On its target, a ketosteroid isomerase-like protein from Pseudonocardiaceae, this antibody Fv covers a surface made of a largely hydrophobic C-terminal helix, a more polar helix beside it, and a neighbouring loop.

Target sequence: MTTTDTTPAARIIAALDALDVDRELIADGATAWHNFDDLDMALVDTFESVRTIRTKVPDFRFTDVRTTAPGDDGISVARYTFRGTLPDGGEVAAHACLVVHSDGGKVTRIEEYLDTAQLAPILALLA

Starting design: VH: QITLKESGPTLVKPTQTLTLTCTFSGFSMRNAAVVLSWIRQPPGKALEWLASILLNDEKFNNPSLKSRLTVTKDTSKNQVVLTMTNMDPVDTATYYCARGTVLSPESGGFDIWGQGTLVTVSS VL: DIQMTQSPSSLSTSVGDRVTITCRASQDIDYDLAWYQQKPGKAPKLLIYAADKLASGVASRFSGSGSGTDFTFTISSLQPEDVATYFCQQSWDRPLTFGQGTKLEIK

The two are predicted to dock like this:
């Protein structure tokens, strides 16, 4: 049987990958931040970013997901690899790390770190 | 506060090369998924996309202008430079520098624009 | 190249009226459509992205709808400061292309 994804980090990655805005998981007013643009945005808007990528890369997905349980401060970590097949048949793999803030079983903030060089072919499709 | 400002000559003779500089501030260059683009608007006409550059130095030119366009950047000066060769009176337009992002919900749009600079091409 | 055709080319109406402008793409562009406002002598201002999402700091009387090839921009209740030219832009494929604009005036 699958391990139940009970950690906030595992659940938020699964929600993003499924394009399922889970209101029991995501706190009202939850925020997201990415190292590559250094901007705060609504967490729920990150689902639209995944959807947009999939219009060009239909198999774009989160793979190799490994998570930690939250500490006493409600902070946990997900590590994963974005993968997808480009229109020309090339493969993309981009490693990422997500710091997840939670309170009372709800995610309040996510902070994603990745190297945009590994996503360069996808950036070119979206530009 | 994010700003973009175009600078360069306002009058150019036919056949000359135009060089325009976009100076920007207020956003991070490190690992940013930012697109800086040149867009022009002839008087009374639609906007025309000219060229884009990603901060990872990948570049795209409008194929209708092909080898006439070169876009470069100088990250130490926060500048993107457009060079356009063999100018003709039909190239008279207001030239804009604009910022877009990739990997964000506003991807595909230009959320920040410079004020634009009118370039007149006449003999 | 994807052609963007707007209708009408100009429109004159009264403060408080509902305004509707349409944009048609020459091929399916999914939701990759933005709307801009441009006042004379000024740079464009992004109002709507992804066909129906309101840009940050933009008044709620502005809205967008549509997908595929047919898109609509609406001002629910026209204000005096809304006198401008409005145009659409597709981001589905390069070259990025713009509609020719709709000039909006108040009677």
């Amino acid at each position: 049987m699958t391990t139940t994804d009970t950690t906030p980090a595992a659940r938020i990655i699964a929600a993003l990958d499924a394009l399922d805005v889970d209101r029991e998981l995501i706190a009202d007013g939850a925020t997201a931040w990415h190292n590559f643009d250094d901007l705060d945005m609504a967490l729920v808007d990150t689902f639209e970013s995944v959807r947009t990528i999939r219009t060009k890369v239909p198999d774009f997905r989160f793979t190799d997901v490994r998570t930690t349980a939250p500490g006493d401060d409600g902070i946990s970590v997900a590590r994963y690899t974005f993968r997808g097949t480009l229109p020309d048949g090339g493969e993309v793999a981009a490693h990422a790390c997500l710091v997840v803030h939670s309170d009372g079983g709800k995610v309040t903030r996510i902070e994603e770190y990745l190297d945009t060089a590994q996503l360069a072919p996808i950036l070119a499709l979206l530009a | 506060q994010i700003t973009l400002k175009e600078s360069g000559p306002t009058l150019v003779k036919p056949t000359q090369t135009l060089t325009l500089t976009c100076t920007f501030s207020g956003f991070s260059m490190r690992n940013a998924a930012v697109v800086l683009s040149w867009i022009r608007q002839p008087p009374g006409k639609a906007l025309e996309w000219l060229a884009s550059i990603l901060l990872n130095d990948e570049k795209f030119n409008n194929p209708s202008l092909k080898s006439r366009l070169t876009v470069t950047k100088d990250t130490s000066k926060n500048q993107v430079v457009l060079t356009m060769t063999n100018m003709d009176p039909v190239d008279t337009a207001t030239y804009y520098c604009a910022r877009g992002t990739v990997l964000s919900p506003e991807s595909g749009g230009f959320d920040i624009w410079g004020q634009g600079t009118l370039v007149t091409v006449s003999s | 190249d994807i052609q963007m055709t707007q209708s009408p080319s100009s429109l004159s109406t009264s403060v408080g009226d509902r305004v509707t402008i349409t944009c048609r793409a020459s091929q399916d562009i999914d939701y990759d459509l933005a709307w801009y406002q441009q006042k004379p002598g000024k740079a464009p201002k992004l109002l709507i992205y992804a066909a129906d999402k309101l840009a940050s700091g933009v008044a709620s009387r502005f809205s967008g709808s549509g997908s595929g090839t047919d898109f609509t921009f609406t001002i629910s209740s026209l204000q005096p400061e809304d006198v401008a030219t409005y145009f659409c832009q597709q981001s589905w494929d390069r070259p990025l292309t713009f509609g020719q604009g709709t000039k909006l005036e108040i009677k």

All structures and binding changes described here are computational predictions, not measurements. Numbering is sequential along each chain and follows no antibody scheme. At the outset, the heavy chain spans target F36, M41 and D45 and the C-terminal L123, A124, L126 and A127, while the light chain meets target R51, K56, A124 and A127. Each mutant is built on, and compared with, the best design so far, called the incumbent.

In silico, heavy-chain L55->W greatly improves affinity over the starting design. The CDR-H2 leucine has no lasting contact, whereas tryptophan lies against target T116, A120 and L123. Its broad indole ring probably covers a nonpolar helix face that leucine cannot reach. This mutant becomes the incumbent.

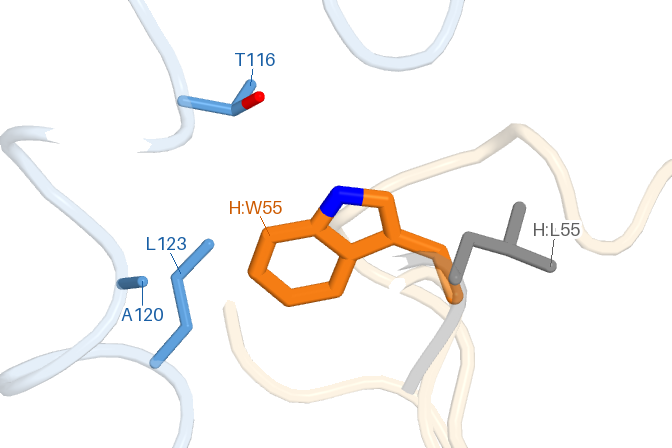
Heavy-chain L55->W, with the old side chain in gray, the new one in orange, and target T116, A120 and L123 in blue. These views use one predicted model apiece and draw its polar contacts as dashes; only those that persist from model to model count as bonds in the text.

With heavy-chain L103->A, the Fv is predicted to bind more loosely. The CDR-H3 leucine nestles against target F36, I53 and L123, and its backbone hydrogen-bonds to target S49. Alanine keeps only F36, and a backbone bond between heavy-chain A32 and that residue also disappears. A methyl group seems too small for this hydrophobic space, and leucine stays.

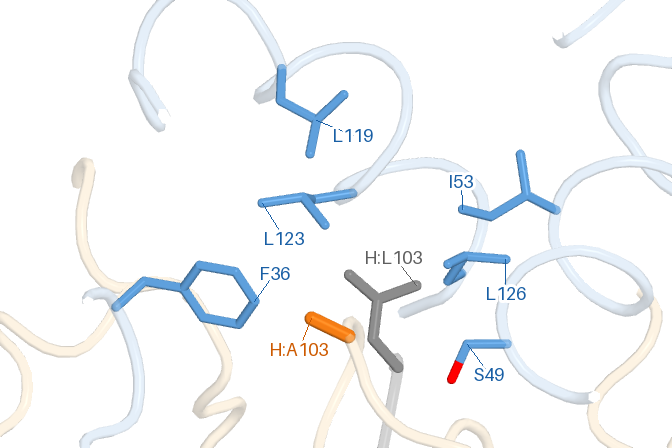
Heavy-chain L103->A among target F36, S49, I53, L119, L123 and L126.

In the heavy-chain G100->R mutant, modelled recognition of the target is better. Glycine makes no stable contact from this CDR-H3 position, but arginine rests on target A127 and hydrogen-bonds to the backbone of target L126 and A127. Its positive guanidinium group plausibly suits the oxygens exposed where the helix ends. The swap is carried forward.

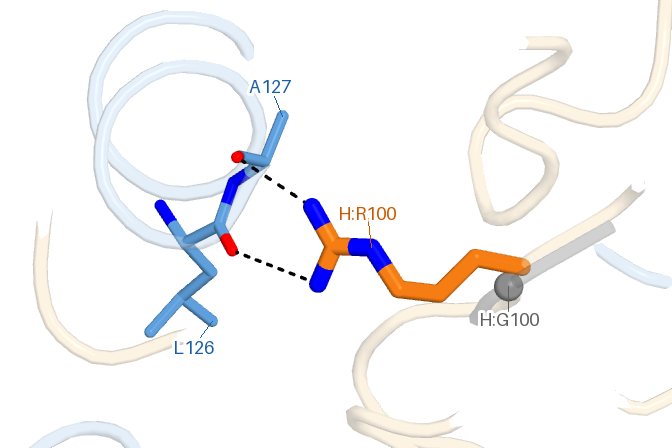
Heavy-chain G100->R beside target L126 and A127.

For light-chain D30->S, predicted affinity is essentially flat. The CDR-L1 aspartate leans on target T55, which serine only grazes, and light-chain Y31 loses a hydrogen bond to target R51. These contacts appear to contribute little, and the incumbent stands.

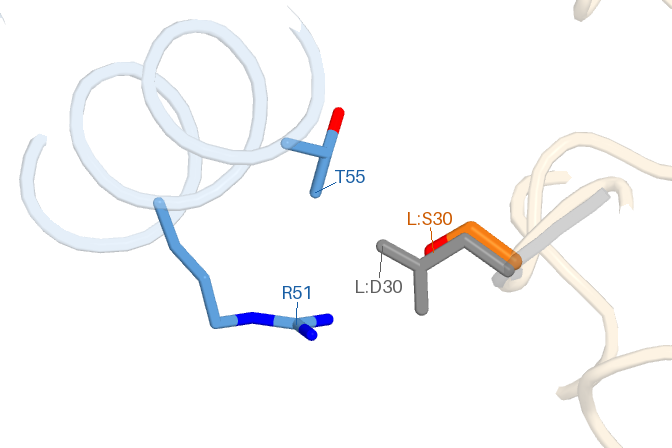
Light-chain D30->S near target R51 and T55.

Light-chain Y31->V/D32->F, within CDR-L1, favors computed binding. Valine gives up the tyrosine's hydrogen bonds to target E48, R51 and T52. Phenylalanine, replacing an aspartate that hardly reaches target K56, settles against target T52 and L126, while light-chain D30 gains a salt bridge to target R51. New nonpolar packing may outweigh the lost polar bonds, though this mutant alone cannot separate the swaps. Both are kept.

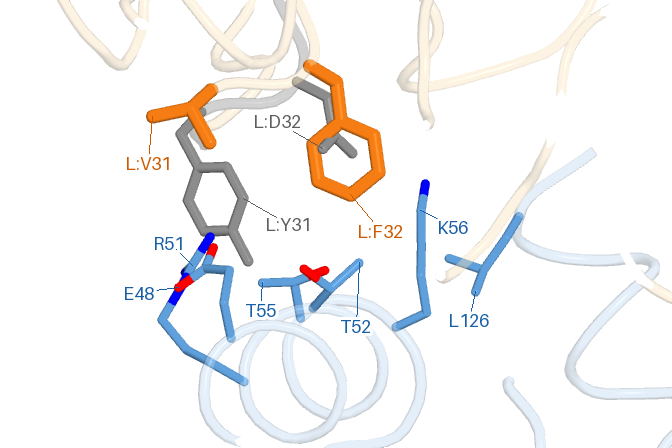
Light-chain Y31->V/D32->F with target E48, R51, T52, T55, K56 and L126.

The computed affinity of light-chain D30->S/V31->Y is on par with the incumbent's. Serine forfeits the salt bridge, while the restored tyrosine contacts target R51 and T55 and hydrogen-bonds to target T52. Since tyrosine can return without evident cost, the preceding gain more likely comes from light-chain position 32. Neither swap is retained.

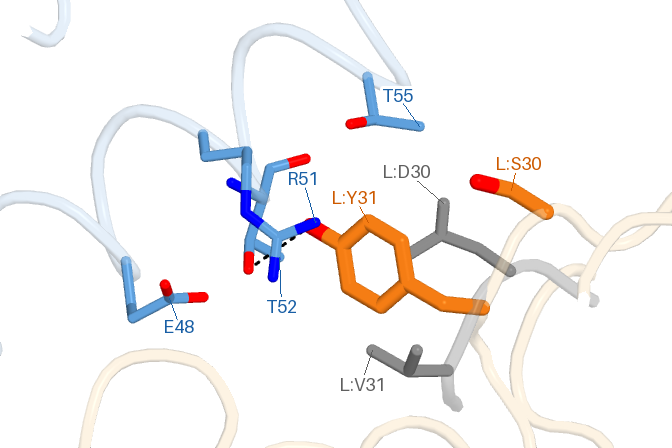
Light-chain D30->S/V31->Y facing target E48, R51, T52 and T55.

Once heavy-chain V102->F and light-chain F32->T/R94->H are introduced, the Fv is expected to bind less tightly. The new CDR-H3 phenylalanine adds target L123 and A127 to the valine's contact with L126. However, threonine loses the packing against target T52 and L126, and histidine in CDR-L3 lacks the arginine's hydrogen bonds to the backbone of target A124 and A127. The light-chain losses could explain the decline, but no swap is isolated. The incumbent remains.

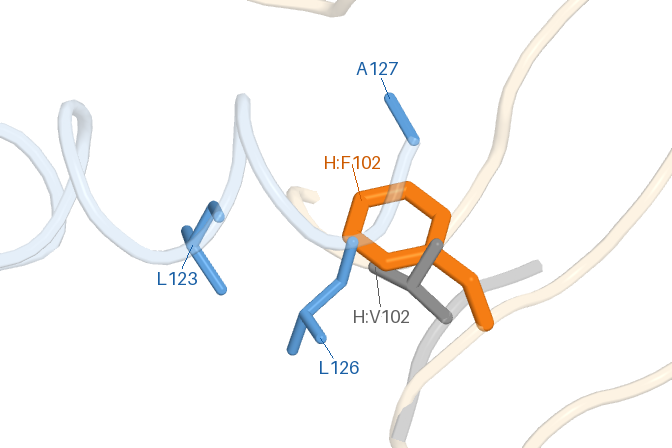
Heavy-chain V102->F alongside target L123, L126 and A127.

With heavy-chain A33->T/S104->G and light-chain D30->S, predicted recognition improves. Threonine sits against target F36, as alanine does. In CDR-H3, the serine's hydrogen bond to target D37 gives way to one from the glycine backbone to target S49, and the flanking heavy-chain L103 and P105 gain target T52 and D45, respectively. The light-chain swap again removes the salt bridge. Glycine's flexibility may let the loop sit closer, although the credit cannot be divided. All three swaps enter the incumbent.

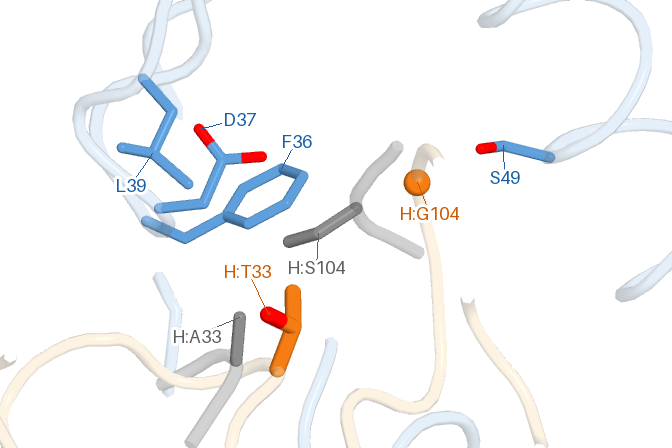
Heavy-chain A33->T/S104->G with target F36, D37, L39 and S49.

Light-chain F32->H registers no clear change in predicted affinity. In the current incumbent, phenylalanine touches target T52, T55, K56 and L126; histidine instead hydrogen-bonds to T55, and heavy-chain L103 picks up target L123. The new contacts may offset the lost packing. Phenylalanine is retained.

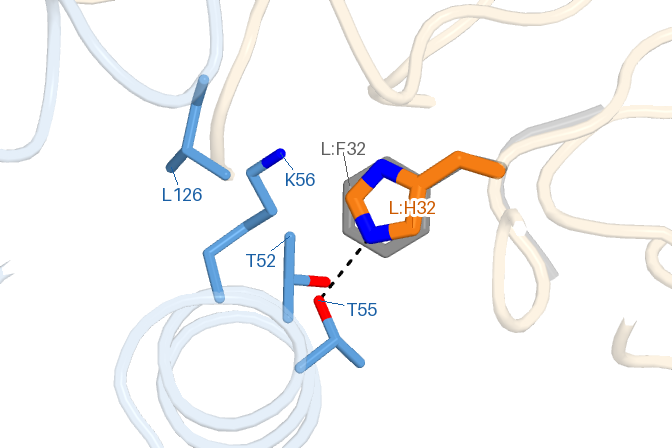
Light-chain F32->H near target T52, T55, K56 and L126.

Heavy-chain A32->L/R100->L disfavors binding in the model. The CDR-H1 leucine preserves the backbone bond to target F36 and adds packing against target F36, T116 and L123. The CDR-H3 leucine, however, loses the arginine's entire hold on target L126 and A127. That loss is the likelier cause, given the earlier benefit of arginine alone, and the pair is set aside.

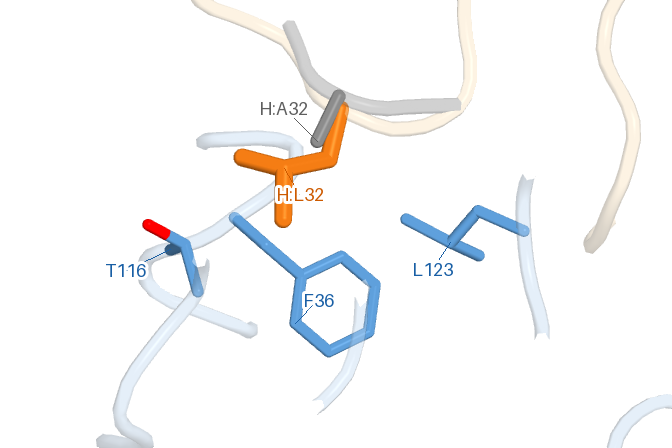
Heavy-chain A32->L with target F36, T116 and L123.

In silico, the affinity of heavy-chain N56->L/V102->W/L103->W falls far below the incumbent's. Leucine reaches target A117, whereas asparagine only brushes target A120, and heavy-chain W102 trades target A127 for L123. Heavy-chain W103 meets target H34, F36 and M41 but abandons T52, I53 and L126, and the bond from heavy-chain G104 to target S49 is lost. Adjacent bulky rings may unseat CDR-H3 despite the new contacts. None of the swaps is kept.

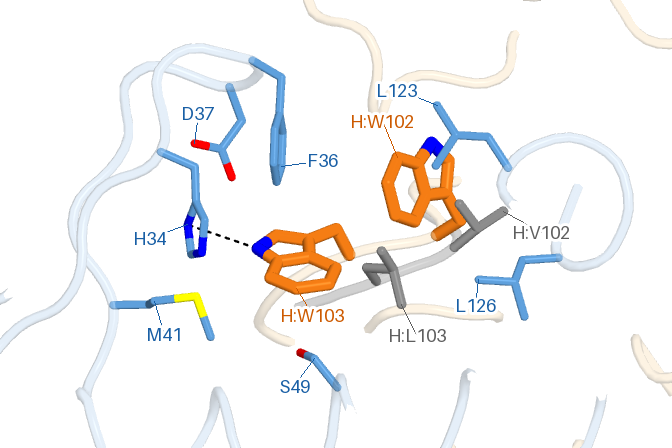
Heavy-chain V102->W/L103->W amid target H34, F36, D37, M41, S49, L123 and L126.

Carrying heavy-chain R30->I, the Fv is predicted to bind much as before. Both side chains merely skim target F36 from CDR-H1, so their different chemistry probably has little to act on. The incumbent is unchanged.

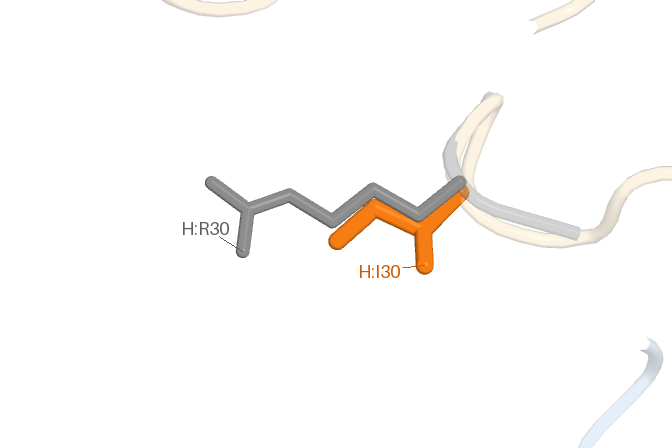
Heavy-chain R30->I, with no target residue near enough to be drawn.

In the heavy-chain N56->F/V102->D mutant, modelled recognition is far poorer. Phenylalanine replaces a marginal contact with packing against target T116, A117 and A120, though heavy-chain W55 loses T116. Aspartate keeps the valine's contact with target L126 but not A127. Placing a carboxylate against this nonpolar patch is probably costly, and crowding in CDR-H2 may contribute. The mutant is dropped.

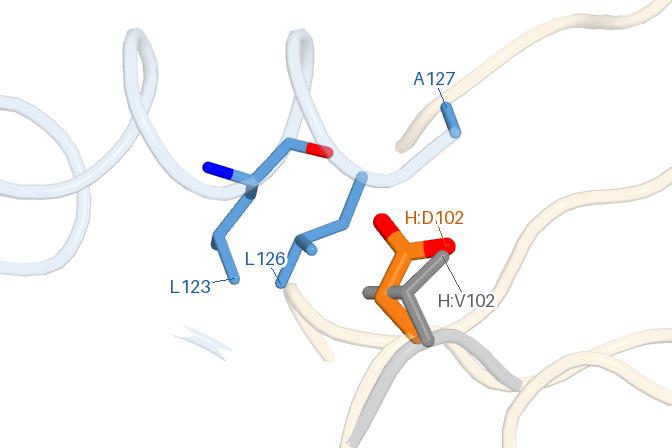
Heavy-chain V102->D beside target L123, L126 and A127.

For heavy-chain P105->V, computed affinity stays roughly level. The CDR-H3 proline lies against target M41 and D45, while valine scarcely reaches D45, and heavy-chain A32 gains packing with target F36. The contacts do not clearly explain this tolerance. Proline stays.

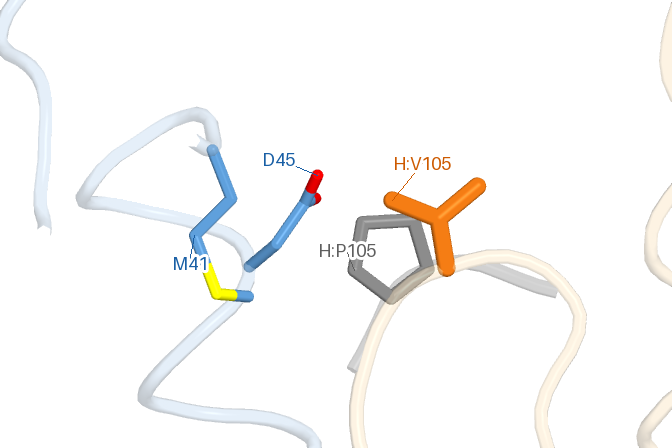
Heavy-chain P105->V near target M41 and D45.

Heavy-chain W55->Y with light-chain F32->L has a broadly neutral influence on predicted binding. Tyrosine retains target T116 and L123 but not A120, suggesting that another aromatic ring can do much of the tryptophan's work. Leucine sheds the phenylalanine's packing and only grazes target T55, perhaps offset by new contacts such as heavy-chain L103 with target L123. The incumbent holds.

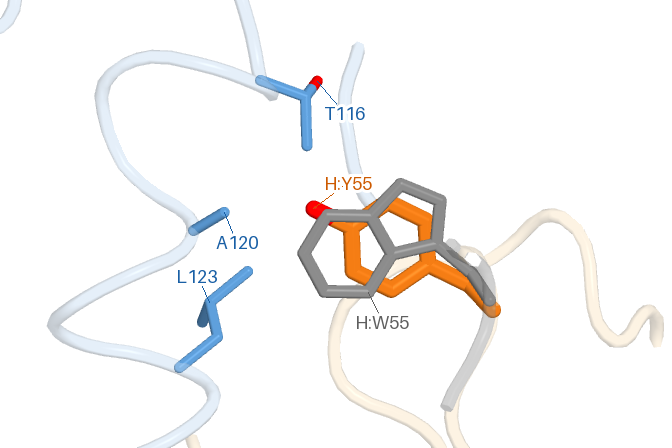
Heavy-chain W55->Y against target T116, A120 and L123.

The best design overall combines heavy-chain A33->T/L55->W/G100->R/S104->G with light-chain D30->S/Y31->V/D32->F. Its interface is modelled with confidence, and it is predicted to bind far better than the starting design.

Final design: VH: QITLKESGPTLVKPTQTLTLTCTFSGFSMRNATVVLSWIRQPPGKALEWLASILWNDEKFNNPSLKSRLTVTKDTSKNQVVLTMTNMDPVDTATYYCARRTVLGPESGGFDIWGQGTLVTVSS VL: DIQMTQSPSSLSTSVGDRVTITCRASQDISVFLAWYQQKPGKAPKLLIYAADKLASGVASRFSGSGSGTDFTFTISSLQPEDVATYFCQQSWDRPLTFGQGTKLEIK

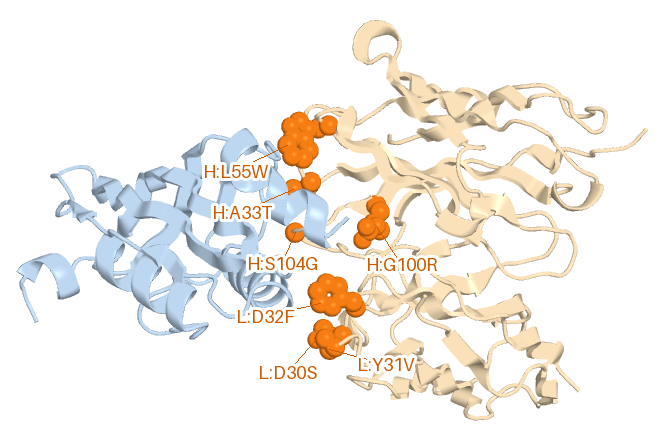
The final complex, with the target in pale blue, the Fv in pale orange, and side chains that differ from the start as orange spheres.

The predictions favor a binder that covers the target's C-terminal helix with nonpolar side chains and offers hydrogen-bond donors to the backbone at its end. The clearest evidence supports a large aromatic at heavy-chain 55, arginine at heavy-chain 100, and leucine at heavy-chain 103, reaching between the helices. Combined swaps lend weaker support to a compact hydrophobe at heavy-chain 102, glycine at heavy-chain 104, arginine at light-chain 94, and phenylalanine, histidine or leucine in place of aspartate at light-chain 32. Heavy-chain 30 and 105 and light-chain 30 and 31 tolerate the alternatives tried.

The predictions disfavor trimming heavy-chain L103, as well as combinations that remove either arginine at the helix end, load CDR-H3 with tryptophans, or put an acid at heavy-chain 102. Both of the steepest declines also involve a larger hydrophobe at heavy-chain 56, which therefore warrants caution. In these models, added packing does not reliably compensate for disturbing the central contacts.